A minibinder that pairs with the strands of a SpaA-like domain

The starting design was an 89-residue minibinder that laid its first strand between two strands of its target, a SpaA-like prealbumin fold domain-containing protein from Gordonia. All structures and outcomes described here are computed predictions, and real binding may differ.

Target sequence: MQGARVRLTNNETGAVTMVTAPADLTLNVGTYSYETISWPDGLRLISGSGTVELGLLGNHIQISFARIDDGGDRTGTLQVVKADRVTGAKLPGASFIVSTCSGDVLGWETTGEGGVVNREVAPGCYRVKETAAPKGYVPEGRSYTVDVSTDKVSTVTVYNTPVDHVTDRNPSGRTSLSSIPSGPVDRP

Starting binder sequence: MKKRAIIYLAYDDEELMKEMAKKTMKENPNVSIRGFLVKLPDGKKIAIVAVIASKNGKSVEELEKAIKKYIKSLGAKILKEFPDDDFEN

Computed backbone of the complex, before any changes:
Amino acid sequence: MQGARVRLTNNETGAVTMVTAPADLTLNVGTYSYETISWPDGLRLISGSGTVELGLLGNHIQISFARIDDGGDRTGTLQVVKADRVTGAKLPGASFIVSTCSGDVLGWETTGEGGVVNREVAPGCYRVKETAAPKGYVPEGRSYTVDVSTDKVSTVTVYNTPVDHVTDRNPSGRTSLSSIPSGPVDRP
Amino acid sequence: MKKRAIIYLAYDDEELMKEMAKKTMKENPNVSIRGFLVKLPDGKKIAIVAVIASKNGKSVEELEKAIKKYIKSLGAKILKEFPDDDFEN
């Protein structure tokens, strides 16, 4: 097998689909968990598991590899969790970019119904920046920093504020700010 | 009720991407494969492989458009494209 074998589980029905990536599929809409279970010799899996909400928020799954250069025996798990700032509930449908603290971009990830993505990385400092907020939430513009240690799961929780929690519906006579993300908010 | 889901592979090395795409096409001769070398906003290059449905499929143009839109949503620039011929043995 020269591609990657990926297990897709429909989280609503429990149905499992085994796929060889890269792939172009037609699936029922829903929340899927994906897990890369095998890949060709000589590759190290960088990112290959998580959740995706097919049909509403995203339809792309990226599986990332690097060539094995030294055996890769020093990795930890970077876990990104998307959560509601008010309730703490995990949120599907958010997209973000993962990079090192020196600025090297590793790739992007999207959360599904479980609100969690796991990525294997070398120990070190990483940044996570949201690129798309879940439906019904104000985008978050900050980068989050996380240190990853060997053989540990290091979690960064990226929060979004529900649009109904934003109290400034018309603070200066403006019509609405809920339809425009509030990324650069240094202006009054 | 049904939607398209695209699973694509990214590599940090153009030659690795070509190697893997060739192996994939050898095992799946009825699919079309497109490769892309992209430059991210920080200047880093990554190589992406996407499968385009059956060579007889009517969605080849639509899939290429969707993948390019995705690549651009990363703020990335497509430096080079690799058609099927680059991956045939």
């Amino acid at each position: 097998m020269q591609g990657a074998r990926v297990r897709l589980t429909n989280n609503e029905t429990g149905a499992v689909t085994m796929v060889t990536a890269p792939a172009d599929l037609t699936l029922n809409v829903g929340t899927y968990s994906y897990e890369t279970i095998s890949w060709p010799d000589g590759l190290r899996l960088i990112s290959g598991s998580g959740t995706v909400e097919l049909g509403l928020l995203g339809n792309h799954i990226q599986i990332s590899f690097a060539r094995i250069d030294d055996g890769g025996d020093r990795t930890g798990t970077l876990q990104v969790v998307k959560a509601d700032r008010v309730t703490g509930a995990k949120l599907p449908g958010a997209s973000f970019i993962v990079s090192t603290c020196s600025g090297d971009v590793l790739g992007w990830e999207t959360t599904g119904e479980g609100g969690v993505v796991n990525r294997e990385v070398a120990p070190g400092c990483y940044r996570v920046k949201e690129t798309a907020a879940p439906k019904g939430y104000v985008p978050e513009g900050r980068s989050y920093t996380v240190d990853v240690s060997t053989d540990k799961v290091s979690t960064v929780t990226v929060y979004n504020t529900p649009v109904d929690h934003v109290t400034d519906r018309n603070p200066s006579g403006r019509t609405s700010l809920s339809s425009i993300p509030s990324g650069p908010v240094d202006r009054p | 009720m049904k939607k398209r889901a695209i699973i694509y592979l990214a590599y940090d090395d153009e030659e690795l991407m070509k190697e893997m795409a060739k192996k994939t096409m050898k095992e799946n001769p009825n699919v079309s494969i497109r490769g892309f070398l992209v430059k991210l906003p920080d200047g880093k290059k990554i190589a992406i492989v996407a499968v385009i449905a059956s060579k007889n499929g009517k969605s080849v143009e639509e899939l290429e458009k969707a993948i390019k839109k995705y690549i651009k949503s990363l703020g990335a620039k497509i430096l080079k494209e690799f058609p099927d011929d680059d991956f045939e043995n």

The binder's first strand made backbone hydrogen bonds with target Ala23, Leu25 and Leu27 along one edge, and with Asn59, Ile61, Ile63 and Phe65 along the other. Its first helix covered target Leu43 and Arg67, while Tyr70 on its second helix reached target His60 and Gln62.

The first variant combined the binder edits Arg4Ser, Leu9Lys and Lys44Arg, and the predicted outcome was a large loss against the starting design. No reliable placement emerged for it. In the first strand, Arg4 had formed a salt bridge with target Asp24, and Leu9 had lain against target Ala21, Pro22 and Ile63; Lys44, in the third strand, had no stable contact. Putting a charge among nonpolar groups and removing an ion pair are both plausible costs, but they could not be separated.

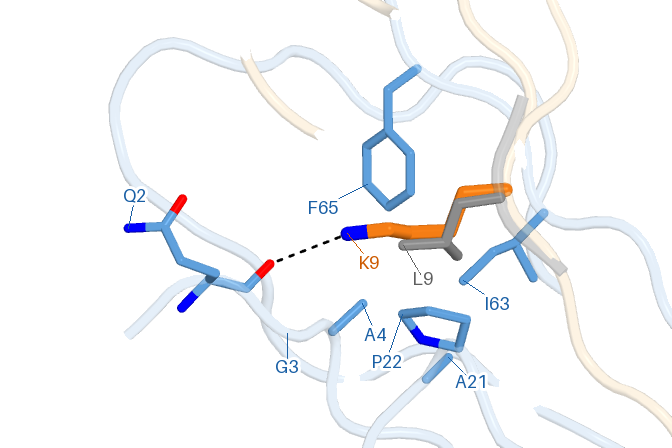
Leu9Lys, with the old side chain in gray, the new one in orange, and target residues including Ala21, Pro22 and Ile63 in blue. In every panel, a dashed line is a polar contact in that particular model; a bond that most other predictions lack is treated as absent in the text.

For the variant with Tyr8Gly, Val51Tyr and Tyr70Met, modelled binding fell short of the starting design. Gly8 kept the strand's backbone bonds but gave up the ring's packing against target His60, Ile61 and Gln62. Met70 touched target Trp108 instead of His60 and Gln62, while Tyr51 in the third strand stayed on target Pro22. Taking two aromatic rings off the same patch probably left it poorly covered.

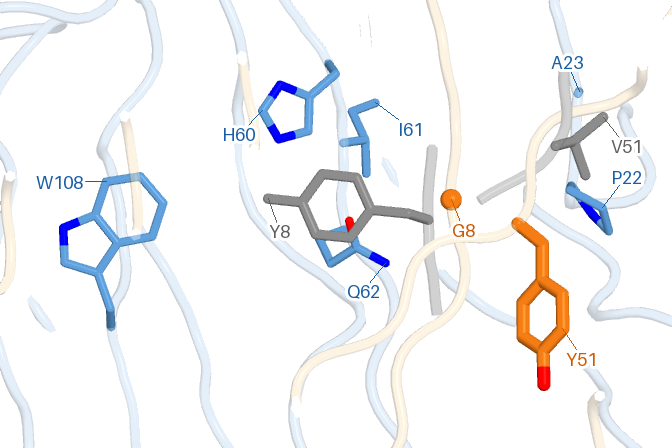
Tyr8Gly and Val51Tyr with target Pro22, His60, Ile61 and Gln62.

Leu16Lys and Val51Ala together disfavored predicted binding, again relative to the starting design. In the first helix, Leu16 had touched target Leu43, Ala66 and Arg67, whereas lysine kept only Leu43. Binder Glu19 lost its salt bridge to Arg67, although binder Asp12 and Asp13 gained contacts with that residue. A positive charge near the arginine may have been unwelcome, but the smaller Ala51, still on target Pro22, could also have contributed.

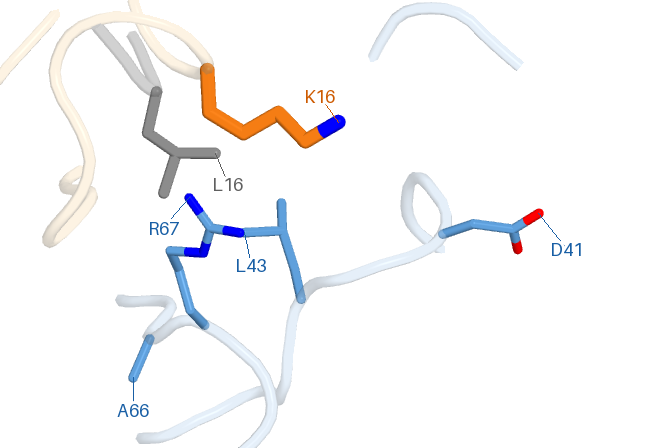
Leu16Lys with target Leu43, Ala66 and Arg67.

Lys3Ile with Val31Arg was expected to improve binding, and this variant became the best design so far. Ile3 retained the backbone bond to target Leu27 and the packing against Val29, Leu54 and Gly55, and added Asn59. Binder Ile7 also gained contact with target Leu25. A branched, nonpolar residue suits both a strand and these largely hydrophobic neighbors. Arg31, in a loop, only grazed target Pro22, so Ile3 seemed the likelier cause, though neither edit was tried alone.

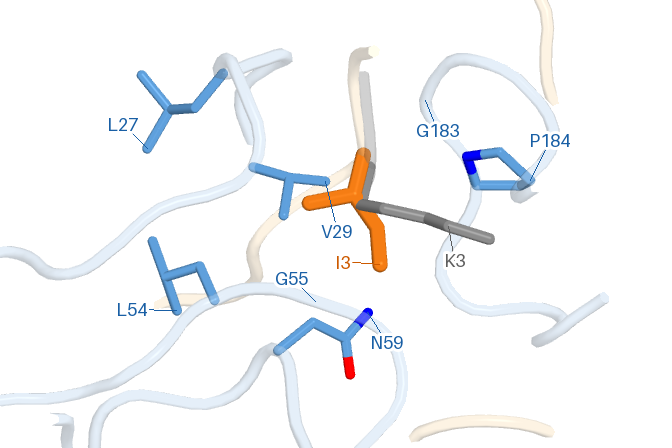
Lys3Ile with target Leu27, Val29, Leu54 and Asn59.

Set against the best design so far, the Ile7Pro variant was predicted to bind far more weakly. Ile7 had rested against target Ala21, Leu25 and Ile61. Proline kept a backbone bond to target Ala23 and touched Ala23 and Leu25, but lost the other two contacts, and the binder shifted on the target. Proline lacks an amide hydrogen and constrains the backbone, so it probably distorted the middle of the paired strand.

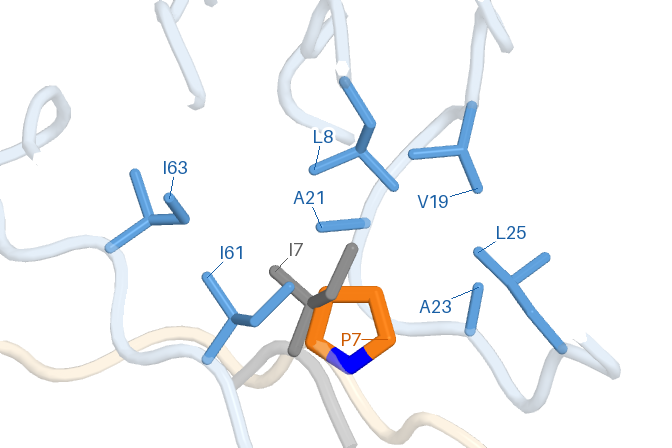
Ile7Pro with target Ala21, Ala23, Leu25 and Ile61.

Under Ile6Phe, Asp42Asn and Ile67Met, computed affinity went up, and all three edits were carried forward. Phe6 preserved the backbone bonds to target Asn59 and Ile61 while trading contact with His60 for Asp24. Loop residue 42 left target Val105, and residue 67 in the second helix lost its faint contact with His60. Elsewhere, binder Asp12 and Tyr70 gained hydrogen bonds to target Phe65 and Gln62, respectively, and binder Ile52 met Asp24, while Tyr8 let go of Gln62. The benefit may have come from this broader resettling.

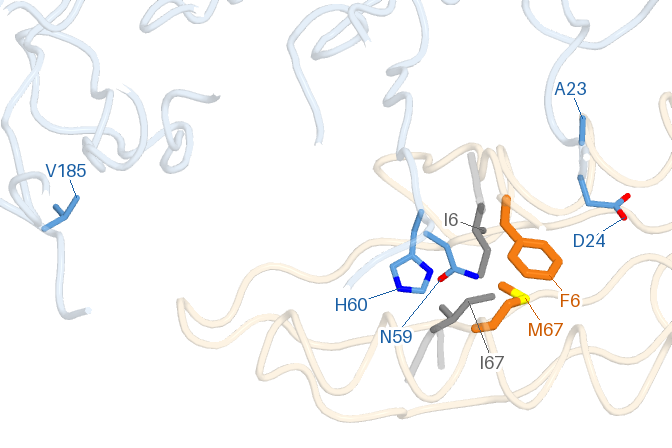
Ile6Phe and Ile67Met with target Asp24, Asn59 and His60.

The predicted outcome for Asn42Ser, Lys44Leu and Val51Ile was a loss against that new best design. Ser42 and Leu44 both reached target Val105, and Ile51 remained on target Pro22. Although other contacts also appeared, binder Ile3, Ile52 and Tyr70 respectively lost packing with target Asn59, packing with Asp24 and the hydrogen bond to Gln62. The added contacts apparently did not repay the disturbance around the paired strands.

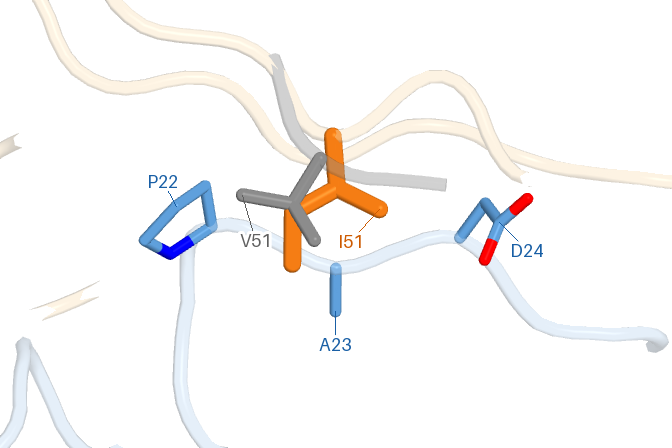
Val51Ile with target Pro22, Ala23 and Asp24, the old binder superimposed on the new pose.

When Tyr70Ile was examined, modelled binding was about level with the best design so far, and the edit was not kept. Isoleucine still touched target His60 but had no hydroxyl to offer Gln62, and binder Asp12 lost its bond to target Phe65. Binder Tyr8 took up both packing and hydrogen bonding with Gln62, which may have compensated.

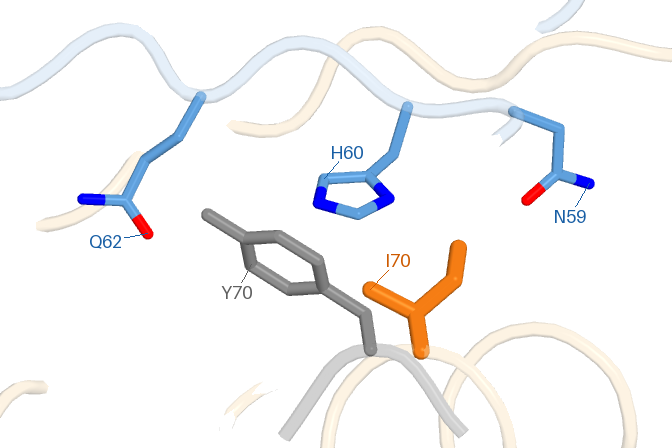
Tyr70Ile with target Asn59, His60 and Gln62.

Ile3Asp and Ala5Ile, both within the first strand, disfavored predicted binding. Asp3 held its backbone bond and its contact with target Leu54, but lost Val29, Gly55 and Asn59. The larger Ile5 reached target Leu25, Leu54 and Ile61, while binder Ile7 lost Leu25. A carboxylate is costly to strip of water in a nonpolar site, and Ile5 may also have crowded its neighbor.

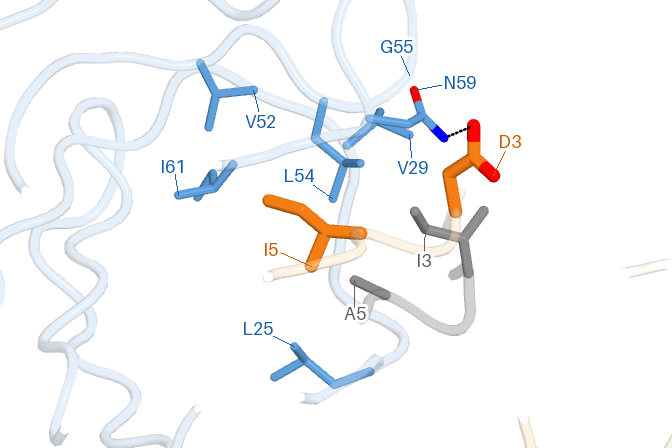
Ile3Asp and Ala5Ile with target Leu25, Val29, Leu54 and Ile61.

Phe6Asn with Ala66Gln was expected to leave binding much as it was, and neither edit was retained. Asn6 made the same backbone bonds and lay against target His60 instead of Asp24. In the second helix, Gln66 lost alanine's marginal contact with His60. The hydrogen bond to target Gln62 again passed from binder Tyr70 to Tyr8. In this setting, position 6 did not appear to need an aromatic ring.

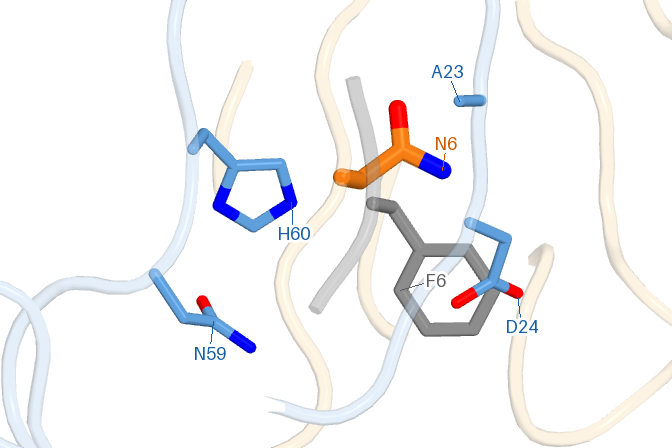
Phe6Asn with target Asp24, Asn59 and His60.

Compared with the best design so far, the variant carrying Ile3Phe, Tyr11Ala and Arg31Met was predicted to bind much more weakly. Phe3 touched target Leu56 in place of Leu54 and Asn59, and binder Met1 lost its packing against target Val29 and Leu56. Ala11 scarcely reached target Phe65, on which the tyrosine had rested, and binder Asp12 lost its backbone bond there. Residue 31 had no lasting contact before or after. Both ends of the strand seem to have loosened at once.

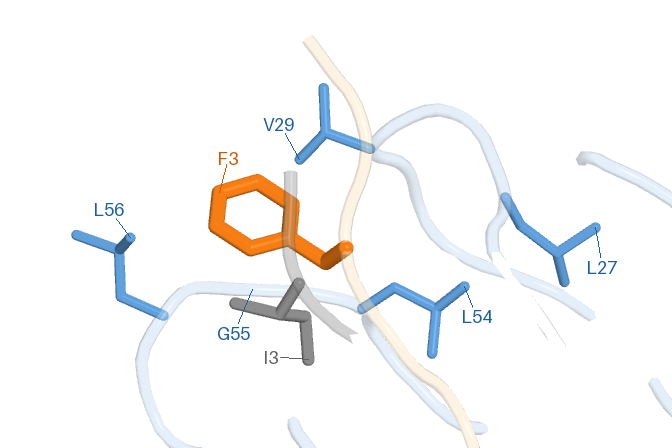
Ile3Phe with target Val29, Leu54 and Leu56, the old binder superimposed on the new pose.

Under Ile7Leu, computed affinity held steady, and isoleucine stayed. Leucine preserved the backbone bond to target Ala23 and the contact with Ala21, exchanging target Leu25 and Ile61 for target Val6. This nonpolar site apparently accepted a differently branched side chain of the same size, in contrast to proline.

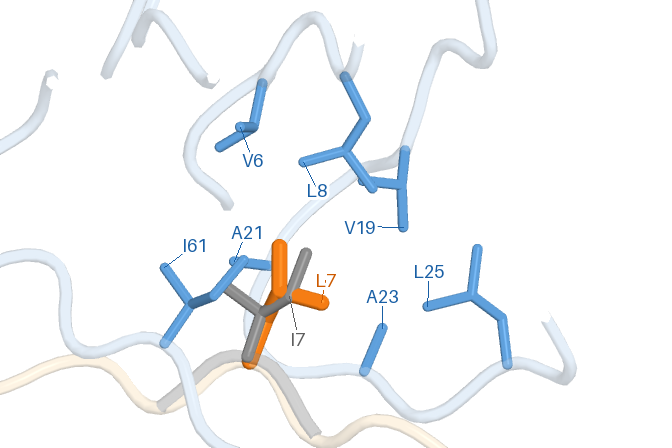
Ile7Leu with target Val6, Ala21, Leu25 and Ile61.

The predicted outcome for Ala50Gly was a gain, making this variant the best design so far. Residue 50, in the third strand, only brushed target Pro22 in either form, but neighboring binder Val51 gained contact with target Ala23. Removing the methyl group may have let the strand settle closer, though the contacts explain little of the gain.

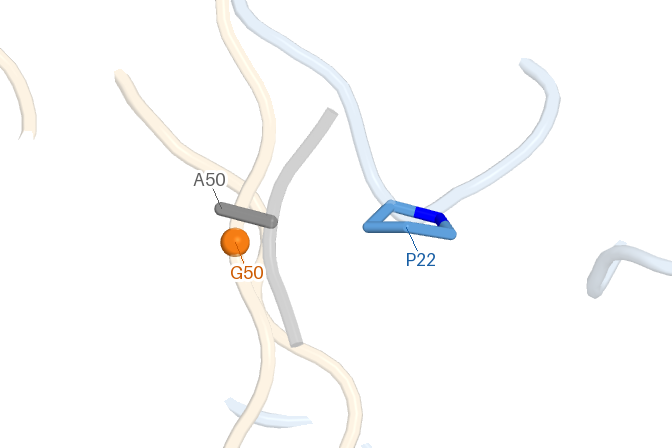
Ala50Gly with target Pro22.

For Tyr70Leu, modelled binding showed a loss relative to the design carrying Gly50. Leucine remained on target His60 but gave up Gln62, and binder Tyr8 lost a hydrogen bond to His60. Unlike in the isoleucine variant, Tyr8 gained no bond to Gln62. That might explain the different outcomes, although the two edits were made on different backgrounds.

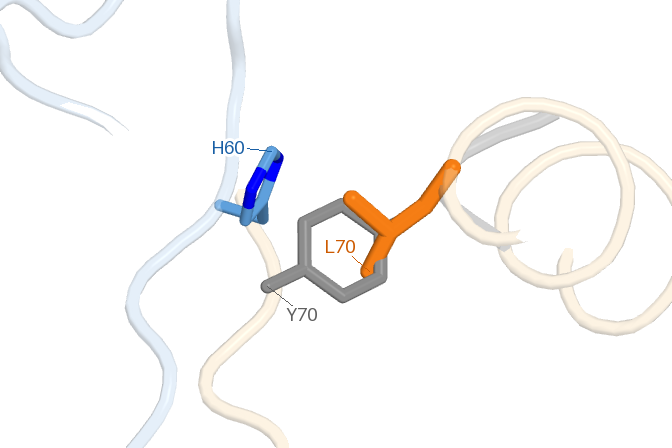
Tyr70Leu with target His60, the old binder superimposed on the new pose.

Arg4Ser and Phe6Asn together disfavored predicted binding against the same design. The backbone bonds survived, but Ser4 offered target Asp24 only a hydrogen bond in place of a salt bridge and packing, and Asn6 lost the ring's contact with that residue. Because Phe6Asn had been tolerated alongside Ala66Gln, the missing arginine was the likelier cause, though it was never removed alone.

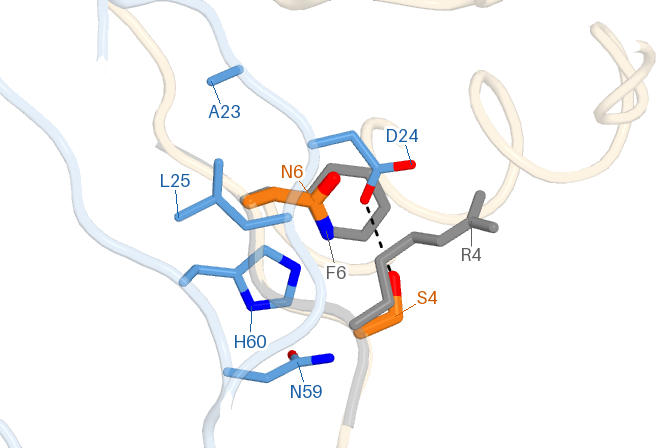
Phe6Asn and Arg4Ser with target Asp24, Asn59 and His60.

The best design overall carried Lys3Ile, Ile6Phe, Val31Arg, Asp42Asn, Ala50Gly and Ile67Met. It was predicted to bind far better than the starting design, and its interface was modelled with confidence.

Final binder sequence: MKIRAFIYLAYDDEELMKEMAKKTMKENPNRSIRGFLVKLPNGKKIAIVGVIASKNGKSVEELEKAMKKYIKSLGAKILKEFPDDDFEN

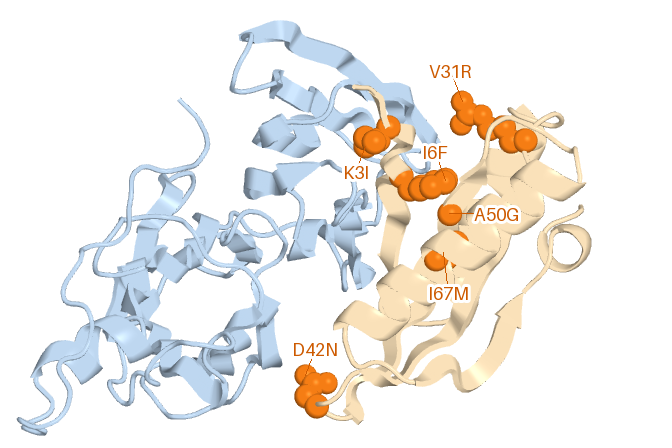
The whole final complex, with the target in pale blue, the binder in pale orange, and side chains that differ from the start as orange spheres.

For this target, the predictions favor a binder strand paired along both edges, with aliphatic side chains on the nonpolar sites: isoleucine at position 3, isoleucine or leucine at 7, and leucine at 9. They also favor keeping Arg4 opposite target Asp24, Tyr8 and Tyr70 around target His60 and Gln62, Tyr11 on target Phe65, and Leu16 beside target Leu43 and Arg67. Glycine is preferred to alanine at 50, while position 6 appears more permissive. The clearest things to avoid are proline at 7 and, less severely, leucine at 70. Evidence from combined edits also argues against charges at 9 and 16, aspartate or phenylalanine at 3, and cutting back the side chains at 4, 8 and 11.